# Tuning a nanobody against an HNH domain-containing protein

The nanobody in this tutorial covers a patch of β-strands and adjoining loops on an HNH domain-containing protein from a Bacteroidota bacterium. The surface mixes hydrophobic side chains with lysines, histidines and exposed backbone. All structures here are computed, so every effect on binding is a prediction rather than a measurement.

Target sequence: MKENDFLCPQCRGQLKPNNKIIFSVKTKDGSVGLMLLSPHLGEYSVVKHKSFKLIDGEHLEVYCPICHENLGDQHEHKDLAKVLMINGEDKEYEIVFSLIVGQKCTYKVLGEDVEPFGEDADEYFNFWGEAPAY

Starting nanobody: QVQLVETGGGLVQPGGSLKLSCAASGSSIDDYFMGWYRQAPGKQRELVATMIDDDTTFSEDSVKGRFTISRDNAKNTVYLQMNSLKPEDTAVYYCNAISQLGDPGNYWGQGTQVTVSS

A model of the two together, with the target as the first chain:
Amino acid sequence: MKENDFLCPQCRGQLKPNNKIIFSVKTKDGSVGLMLLSPHLGEYSVVKHKSFKLIDGEHLEVYCPICHENLGDQHEHKDLAKVLMINGEDKEYEIVFSLIVGQKCTYKVLGEDVEPFGEDADEYFNFWGEAPAY
Amino acid sequence: QVQLVETGGGLVQPGGSLKLSCAASGSSIDDYFMGWYRQAPGKQRELVATMIDDDTTFSEDSVKGRFTISRDNAKNTVYLQMNSLKPEDTAVYYCNAISQLGDPGNYWGQGTQVTVSS
């Protein structure tokens, strides 16, 4: 059974070399770190260096570690970023997620179809219009 | 601004070993998150191994136990020791530096070809 691949929307480099998605991250105070995130939509575990501090509610800058593209620039909403996901049937989705520390929302997008994940998913329903359609 | 030059690639038989070197100039490697990436023909570039901090590294699942990233600060050089090589490891290998200071800069070497074939 094929696992999902996660790609940078700019360079299409592989972001999931193991069972973790890797990003370069900059905090508001200018600290830079690497973060490893769950590839399972709706899970929000983080692996990072213990001295790299994240503050709930802080807006992060998130970069592709391969091409250095700011992944927030890949989406219209300032608090949301985008990567690509290719599922086991080779369908390509946009995966939209929050740049706000502690905000647990993720959106799997294919054309006009938006599938929300996470307990904070209603935070952006106004951006998607009415509630996401099936 | 850092400049990176990879060496040590080549043709090797399955089960063999290679050690890649990434010599840095212009800045100290201490100022960067150093890593190795690879790109096989027809595939996306992917992380092979990276140094998260002095004591912690992360590596691709298929290379765990076989590849080891290390550094020599006196020589301003990062290494990738590759053991038990498989044909699937055939790729161009790239050294990468991500700035730890200010705006994150992202710097690449030219790449070195590794070919695993009988």

Numbering runs sequentially along each chain and follows no antibody scheme. Each step mutates the parent sequence, meaning the best nanobody so far.

## Step 1: S59D, Q100M, L101R

Together, S59D, Q100M and L101R are predicted to strengthen binding greatly. In CDR3, L101 had no stable contact, whereas R101 hydrogen-bonds to target S31 and the backbone of D29. M100 pairs backbone to backbone with target V32, which Q100 only grazed. In CDR2, position 59 keeps its backbone bond to target N18.

The new bonds plausibly outweigh a lost salt bridge between binder D103 and target K26, though no mutation can be credited alone. This variant becomes the parent sequence.

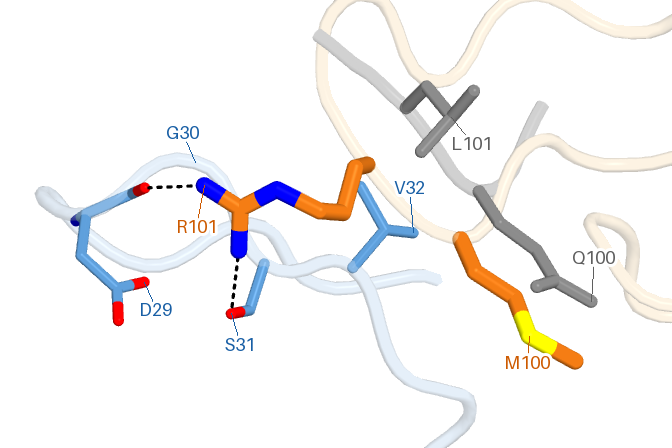
L101R and Q100M beside target D29 to V32, with old side chains gray, new ones orange and target residues blue. Each close-up shows one of several predicted models, with close polar atoms joined by dashes; only those that persist from model to model count as bonds in the text.

## Step 2: F58I

F58I ranks far lower. The CDR2 phenylalanine rests against target P17, N18, K20, I22 and L36, while isoleucine reaches only L36. CDR3 also loses hydrogen bonds. Hydrophobicity alone seems unable to replace the broad ring.

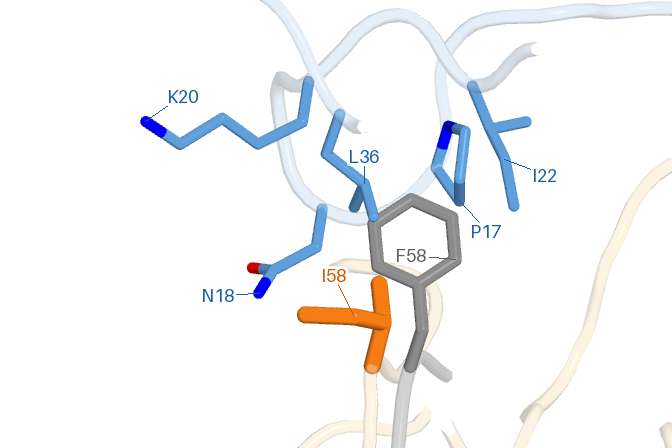
F58I beside target P17, N18, K20, I22 and L36.

## Step 3: D53K, D59H, G102V

Combining D53K, D59H and G102V is predicted to weaken binding sharply. The variant cannot be placed reliably, so only the old contacts offer clues. Binder D53 lay against target H49, in a lysine-flanked loop that may repel another lysine. G102 bonded through its backbone to target K26 and G30, where valine may not fit.

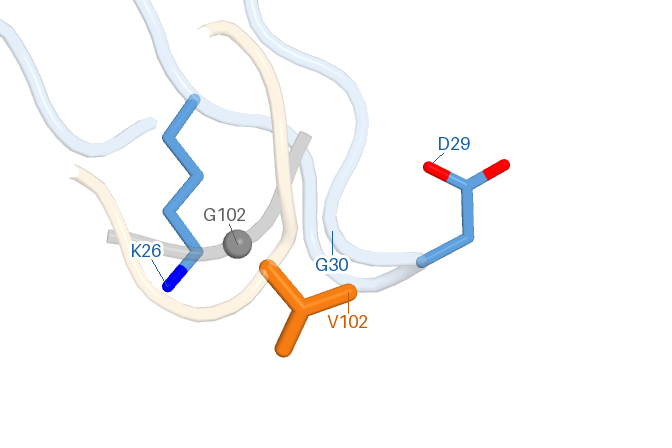
G102V laid onto the parent's pose, near target K26, D29 and G30.

## Step 4: N106S

With N106S, the design ranks much lower. The CDR3 asparagine only brushed target I66, C67 and H68, and serine gains a hydrogen bond to the backbone of target P65. Binder F58 slips off target I22, but the contacts do not clearly explain so large a drop.

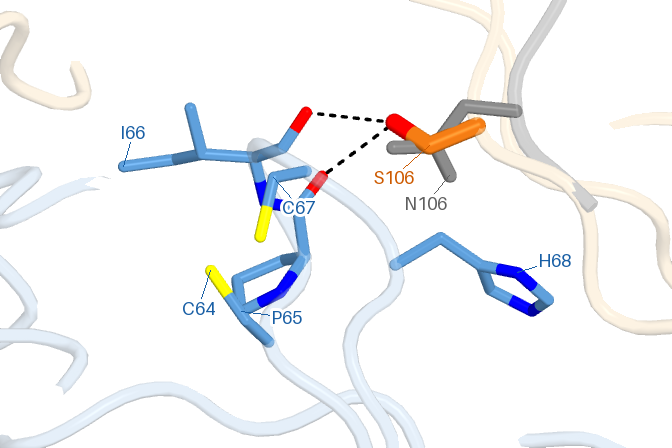
N106S beside target C64 to H68.

## Step 5: F58Y

F58Y is predicted to weaken binding greatly. Tyrosine still touches target P17, K20 and L36 and adds a hydrogen bond to the K20 backbone, but gives up packing against N18 and I22. The added hydroxyl probably shifts the ring out of a close fit.

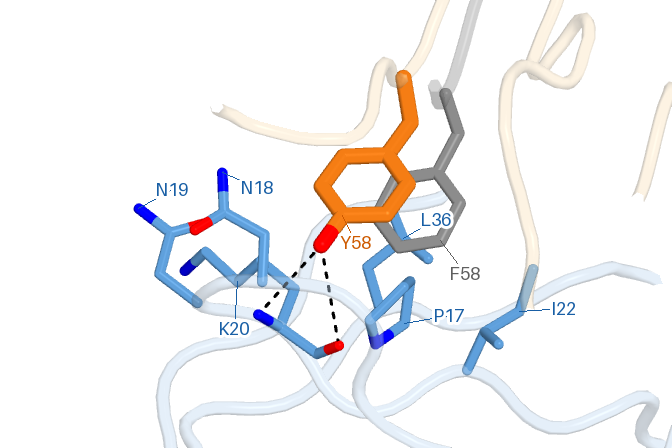
F58Y among target P17 to K20, I22 and L36.

## Step 6: F58V

F58V ranks far below the parent sequence. Like isoleucine, valine keeps only the contact with target L36, suggesting that a branched aliphatic side chain cannot span this patch.

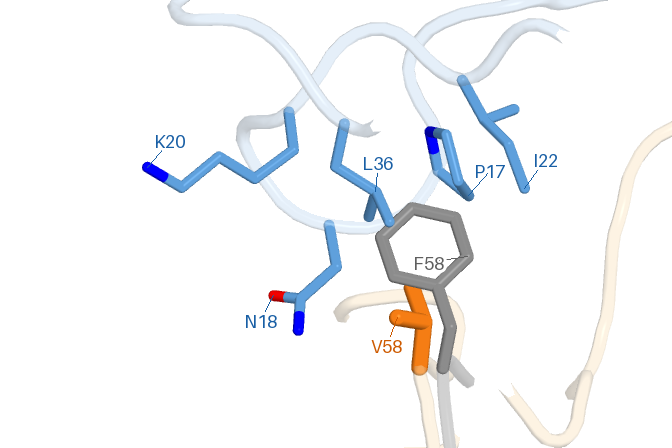
F58V near target P17, N18, K20, I22 and L36.

## Step 7: D53G

Predicted binding weakens sharply with D53G. Aspartate packed against target H49, which glycine hardly reaches. Binder F58 also loses target I22, and binder D61 loses its backbone bond to target P17, so glycine may loosen CDR2 more widely.

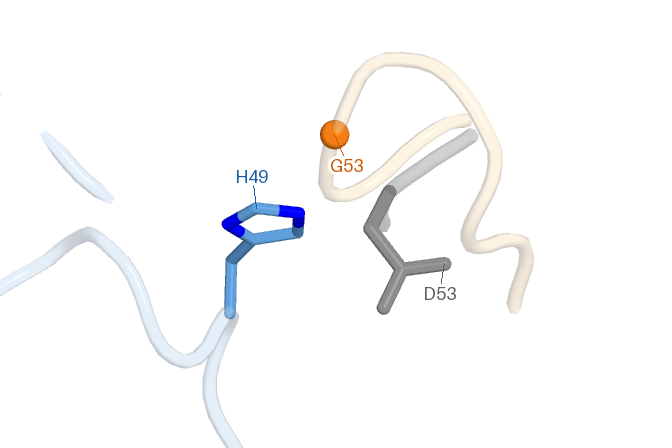
D53G beside target H49.

## Step 8: I98V

I98V ranks much lower. This CDR3 isoleucine sat against target P65, whereas the shorter valine only skims P65 and S24. Binder R101 also loses its bonds to target D29 and S31, suggesting that I98 helps position the loop.

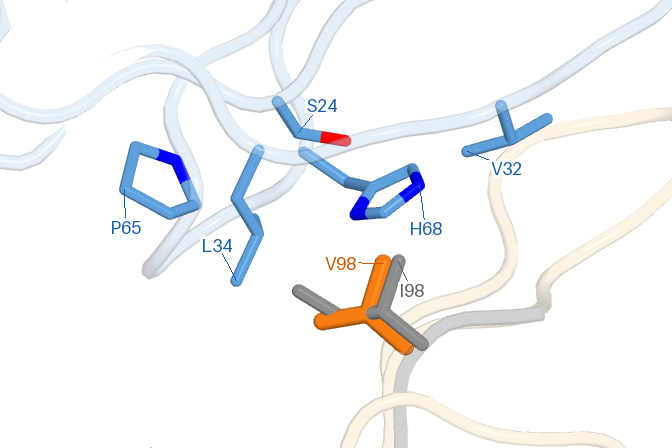
I98V near target S24, V32, L34, P65 and H68.

## Step 9: F33Q, I52L, F58G

The set F33Q, I52L and F58G is predicted to weaken binding greatly, and yields no trustworthy pose. Binder F33 covered target V32, G33 and L34, I52 met L34 and L36, and F58 spanned the patch around I22. Removing both rings probably strips away much of the hydrophobic contact, though the individual effects cannot be separated.

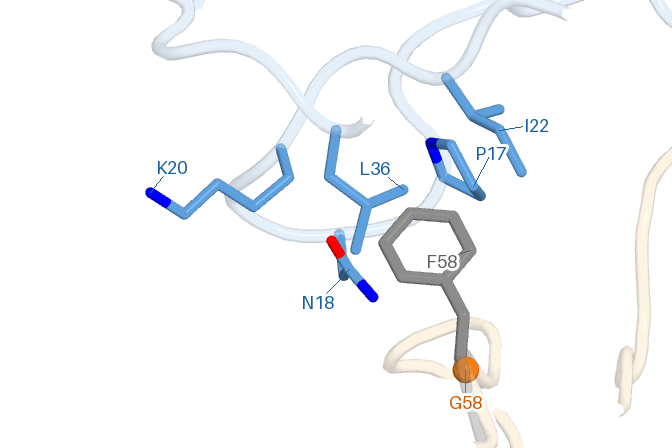
F58G laid onto the parent's pose, near target P17, N18, K20, I22 and L36.

## Step 10: F33Y

F33Y is predicted to strengthen binding and joins the parent sequence. The CDR1 ring stays against target G33 and L34, now reaches H49, and hydrogen-bonds to the V32 backbone. Unlike position 58, this site appears to accept a hydroxyl without unseating the ring.

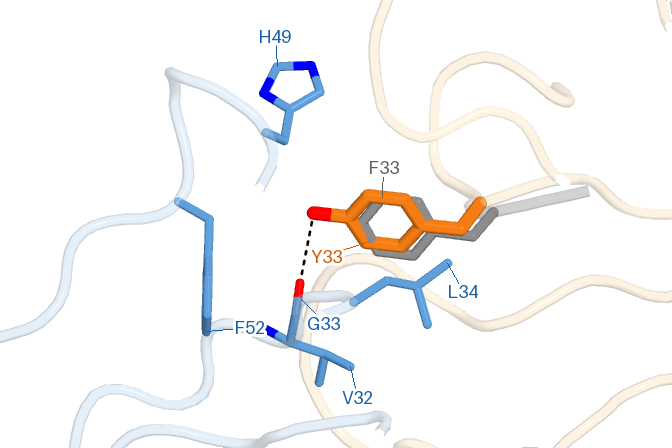
F33Y beside target V32, G33, L34, H49 and F52.

## Step 11: D53E, G102S, D103E

D53E, G102S and D103E together rank far lower. E53 keeps target H49 and adds a bond to the K50 backbone, while position 103 remains marginal. S102 loses the backbone bonds that glycine made to target K26 and G30. That loss is a plausible cause, although G102S is not tested alone.

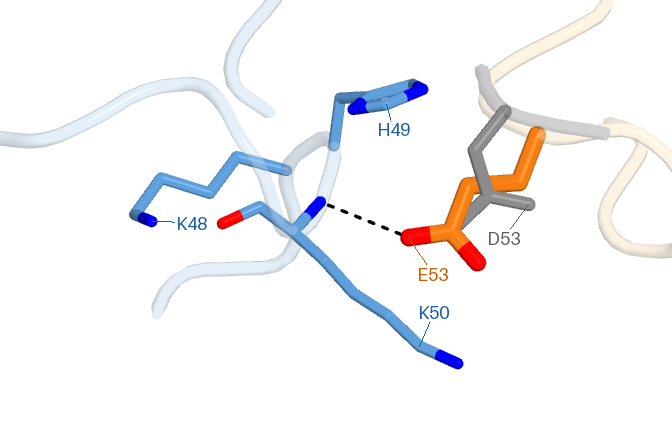
D53E beside target K48, H49 and K50.

## Step 12: Y33F, F58Y, G105Q

With Y33F, F58Y and G105Q, predicted binding is much weaker. In CDR3, Q105 gains a hydrogen bond to target H68, which glycine scarcely touched. However, F33 gives up the bond to target V32, and Y58 loses target P17 and I22. Steps 5 and 10 suggest that both ring changes contribute to the drop.

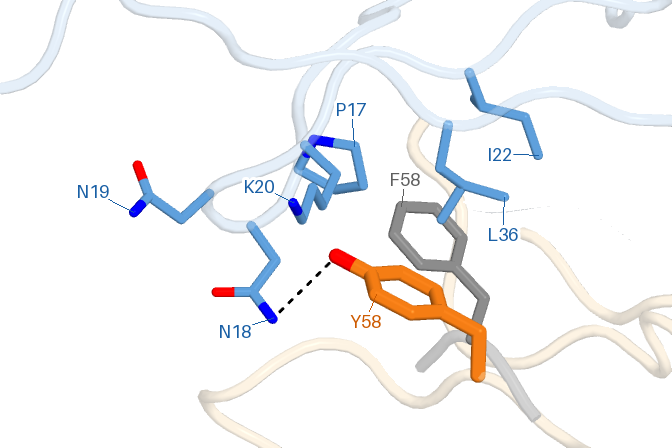
F58Y near target P17 to K20, I22 and L36.

## Step 13: M100F, G102S, N106M

The variant carrying M100F, G102S and N106M ranks far lower, and its placement is uncertain. In the parent sequence, M100 hydrogen-bonds to target V32, G102 to K26 and G30, and N106 to the backbone of P65 and I66. Methionine cannot replace asparagine's amide, and serine may distort the glycine turn, but neither explanation can be checked here.

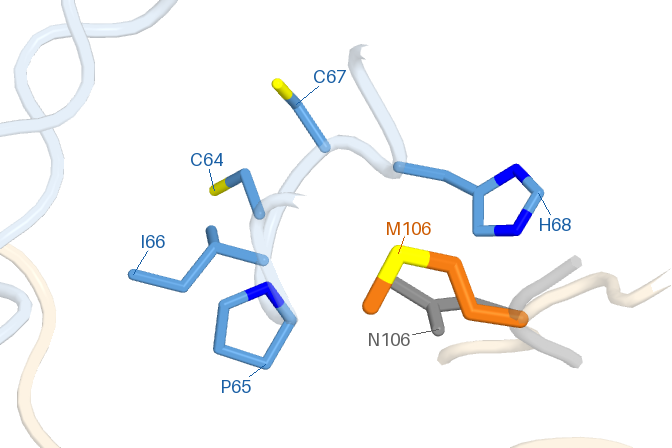
N106M laid onto the parent's pose, near target C64 to H68.

## Step 14: T56I, S99P, P104G

T56I, S99P and P104G together rank higher and are carried forward. In CDR2, I56 gains a glancing contact with target V47, and in CDR3, P99 grazes target V32 as serine did. G104 keeps the backbone bond to target H68 but sheds proline's packing against K26, V32, Y63 and H68. Binder G102 also loses its bond to target K26.

These contacts do not explain the gain. Relocating the proline may favor a better CDR3 shape.

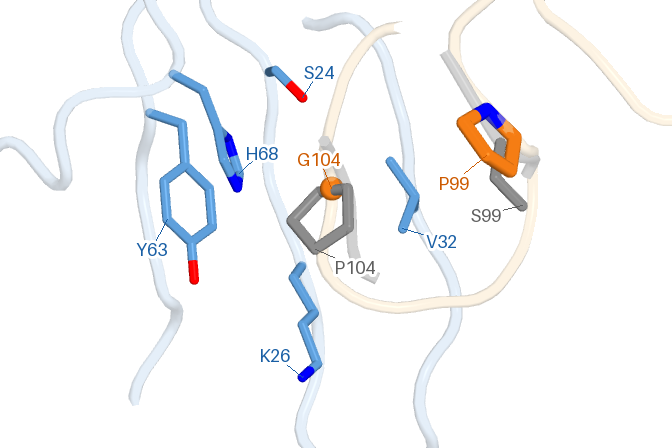
P104G and S99P near target S24, K26, V32, Y63 and H68.

## Step 15: D54G, M100Y, R101S

D54G, M100Y and R101S are jointly predicted to weaken binding sharply. G54 loses the CDR2 salt bridge to target K50, and S101 loses arginine's bonds to target D29 and S31. Y100 preserves the backbone pairing with target V32, so the missing polar contacts are the likelier cause.

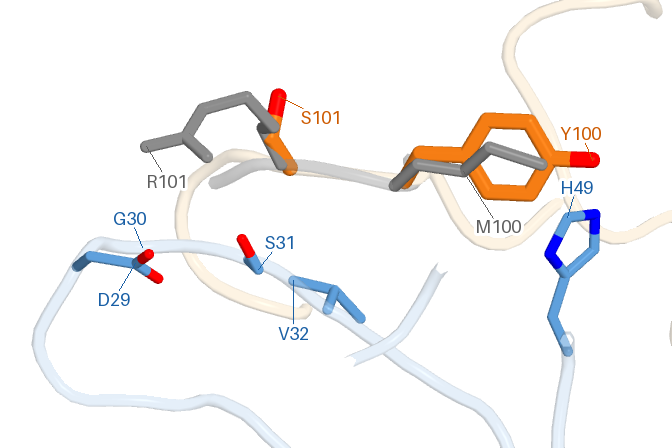
M100Y and R101S beside target D29 to V32 and H49.

## Step 16: P99K

P99K leaves predicted binding about unchanged, and the parent sequence keeps proline. Either residue makes only passing contact with target V32. This tolerance suggests that proline's rigidity is not essential to the gain in step 14.

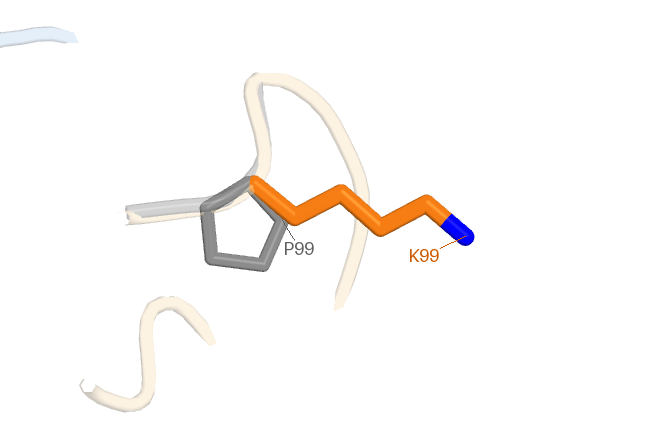
P99K, with no target residue close enough to be drawn.

## The resulting design

The best design comes from step 14 and ranks far above the start. It carries F33Y, T56I, S59D, S99P, Q100M, L101R and P104G, and its interface is modelled with confidence.

Final nanobody: QVQLVETGGGLVQPGGSLKLSCAASGSSIDDYYMGWYRQAPGKQRELVATMIDDDITFDEDSVKGRFTISRDNAKNTVYLQMNSLKPEDTAVYYCNAIPMRGDGGNYWGQGTQVTVSS

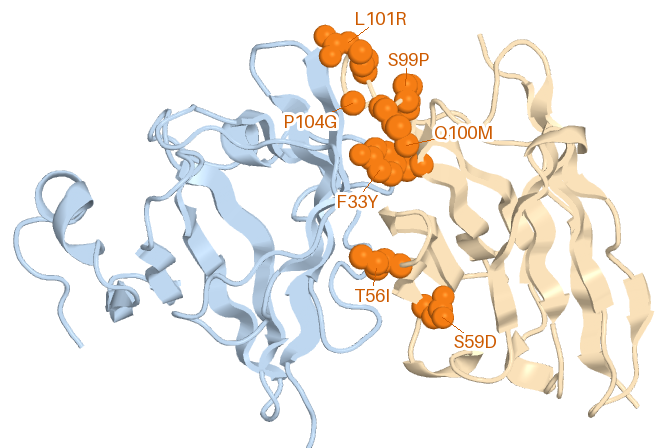
The whole final complex, with the target pale blue, the binder pale orange and side chains that differ from the start as orange spheres.

## What this target wants from a binder

The predictions favor two distinct aromatic anchors. Binder position 58 prefers phenylalanine, spread across target P17, N18, K20, I22 and L36. Position 33 prefers tyrosine, which both packs against the strand at target V32 to L34 and bonds to its backbone.

Around these anchors, single mutations support keeping binder D53 against target H49, and I98 and N106 near target P65. Combined mutations give less direct support for an acidic residue at 54 facing target K50, and for R101 and G102 along target D29 to S31.

Position 99 accepts proline or lysine. Elsewhere, the predictions argue against replacing F58, shortening the side chains at 53, 98 or 106, or adding one at 102. They also caution against trading a close fit for an extra hydrogen bond.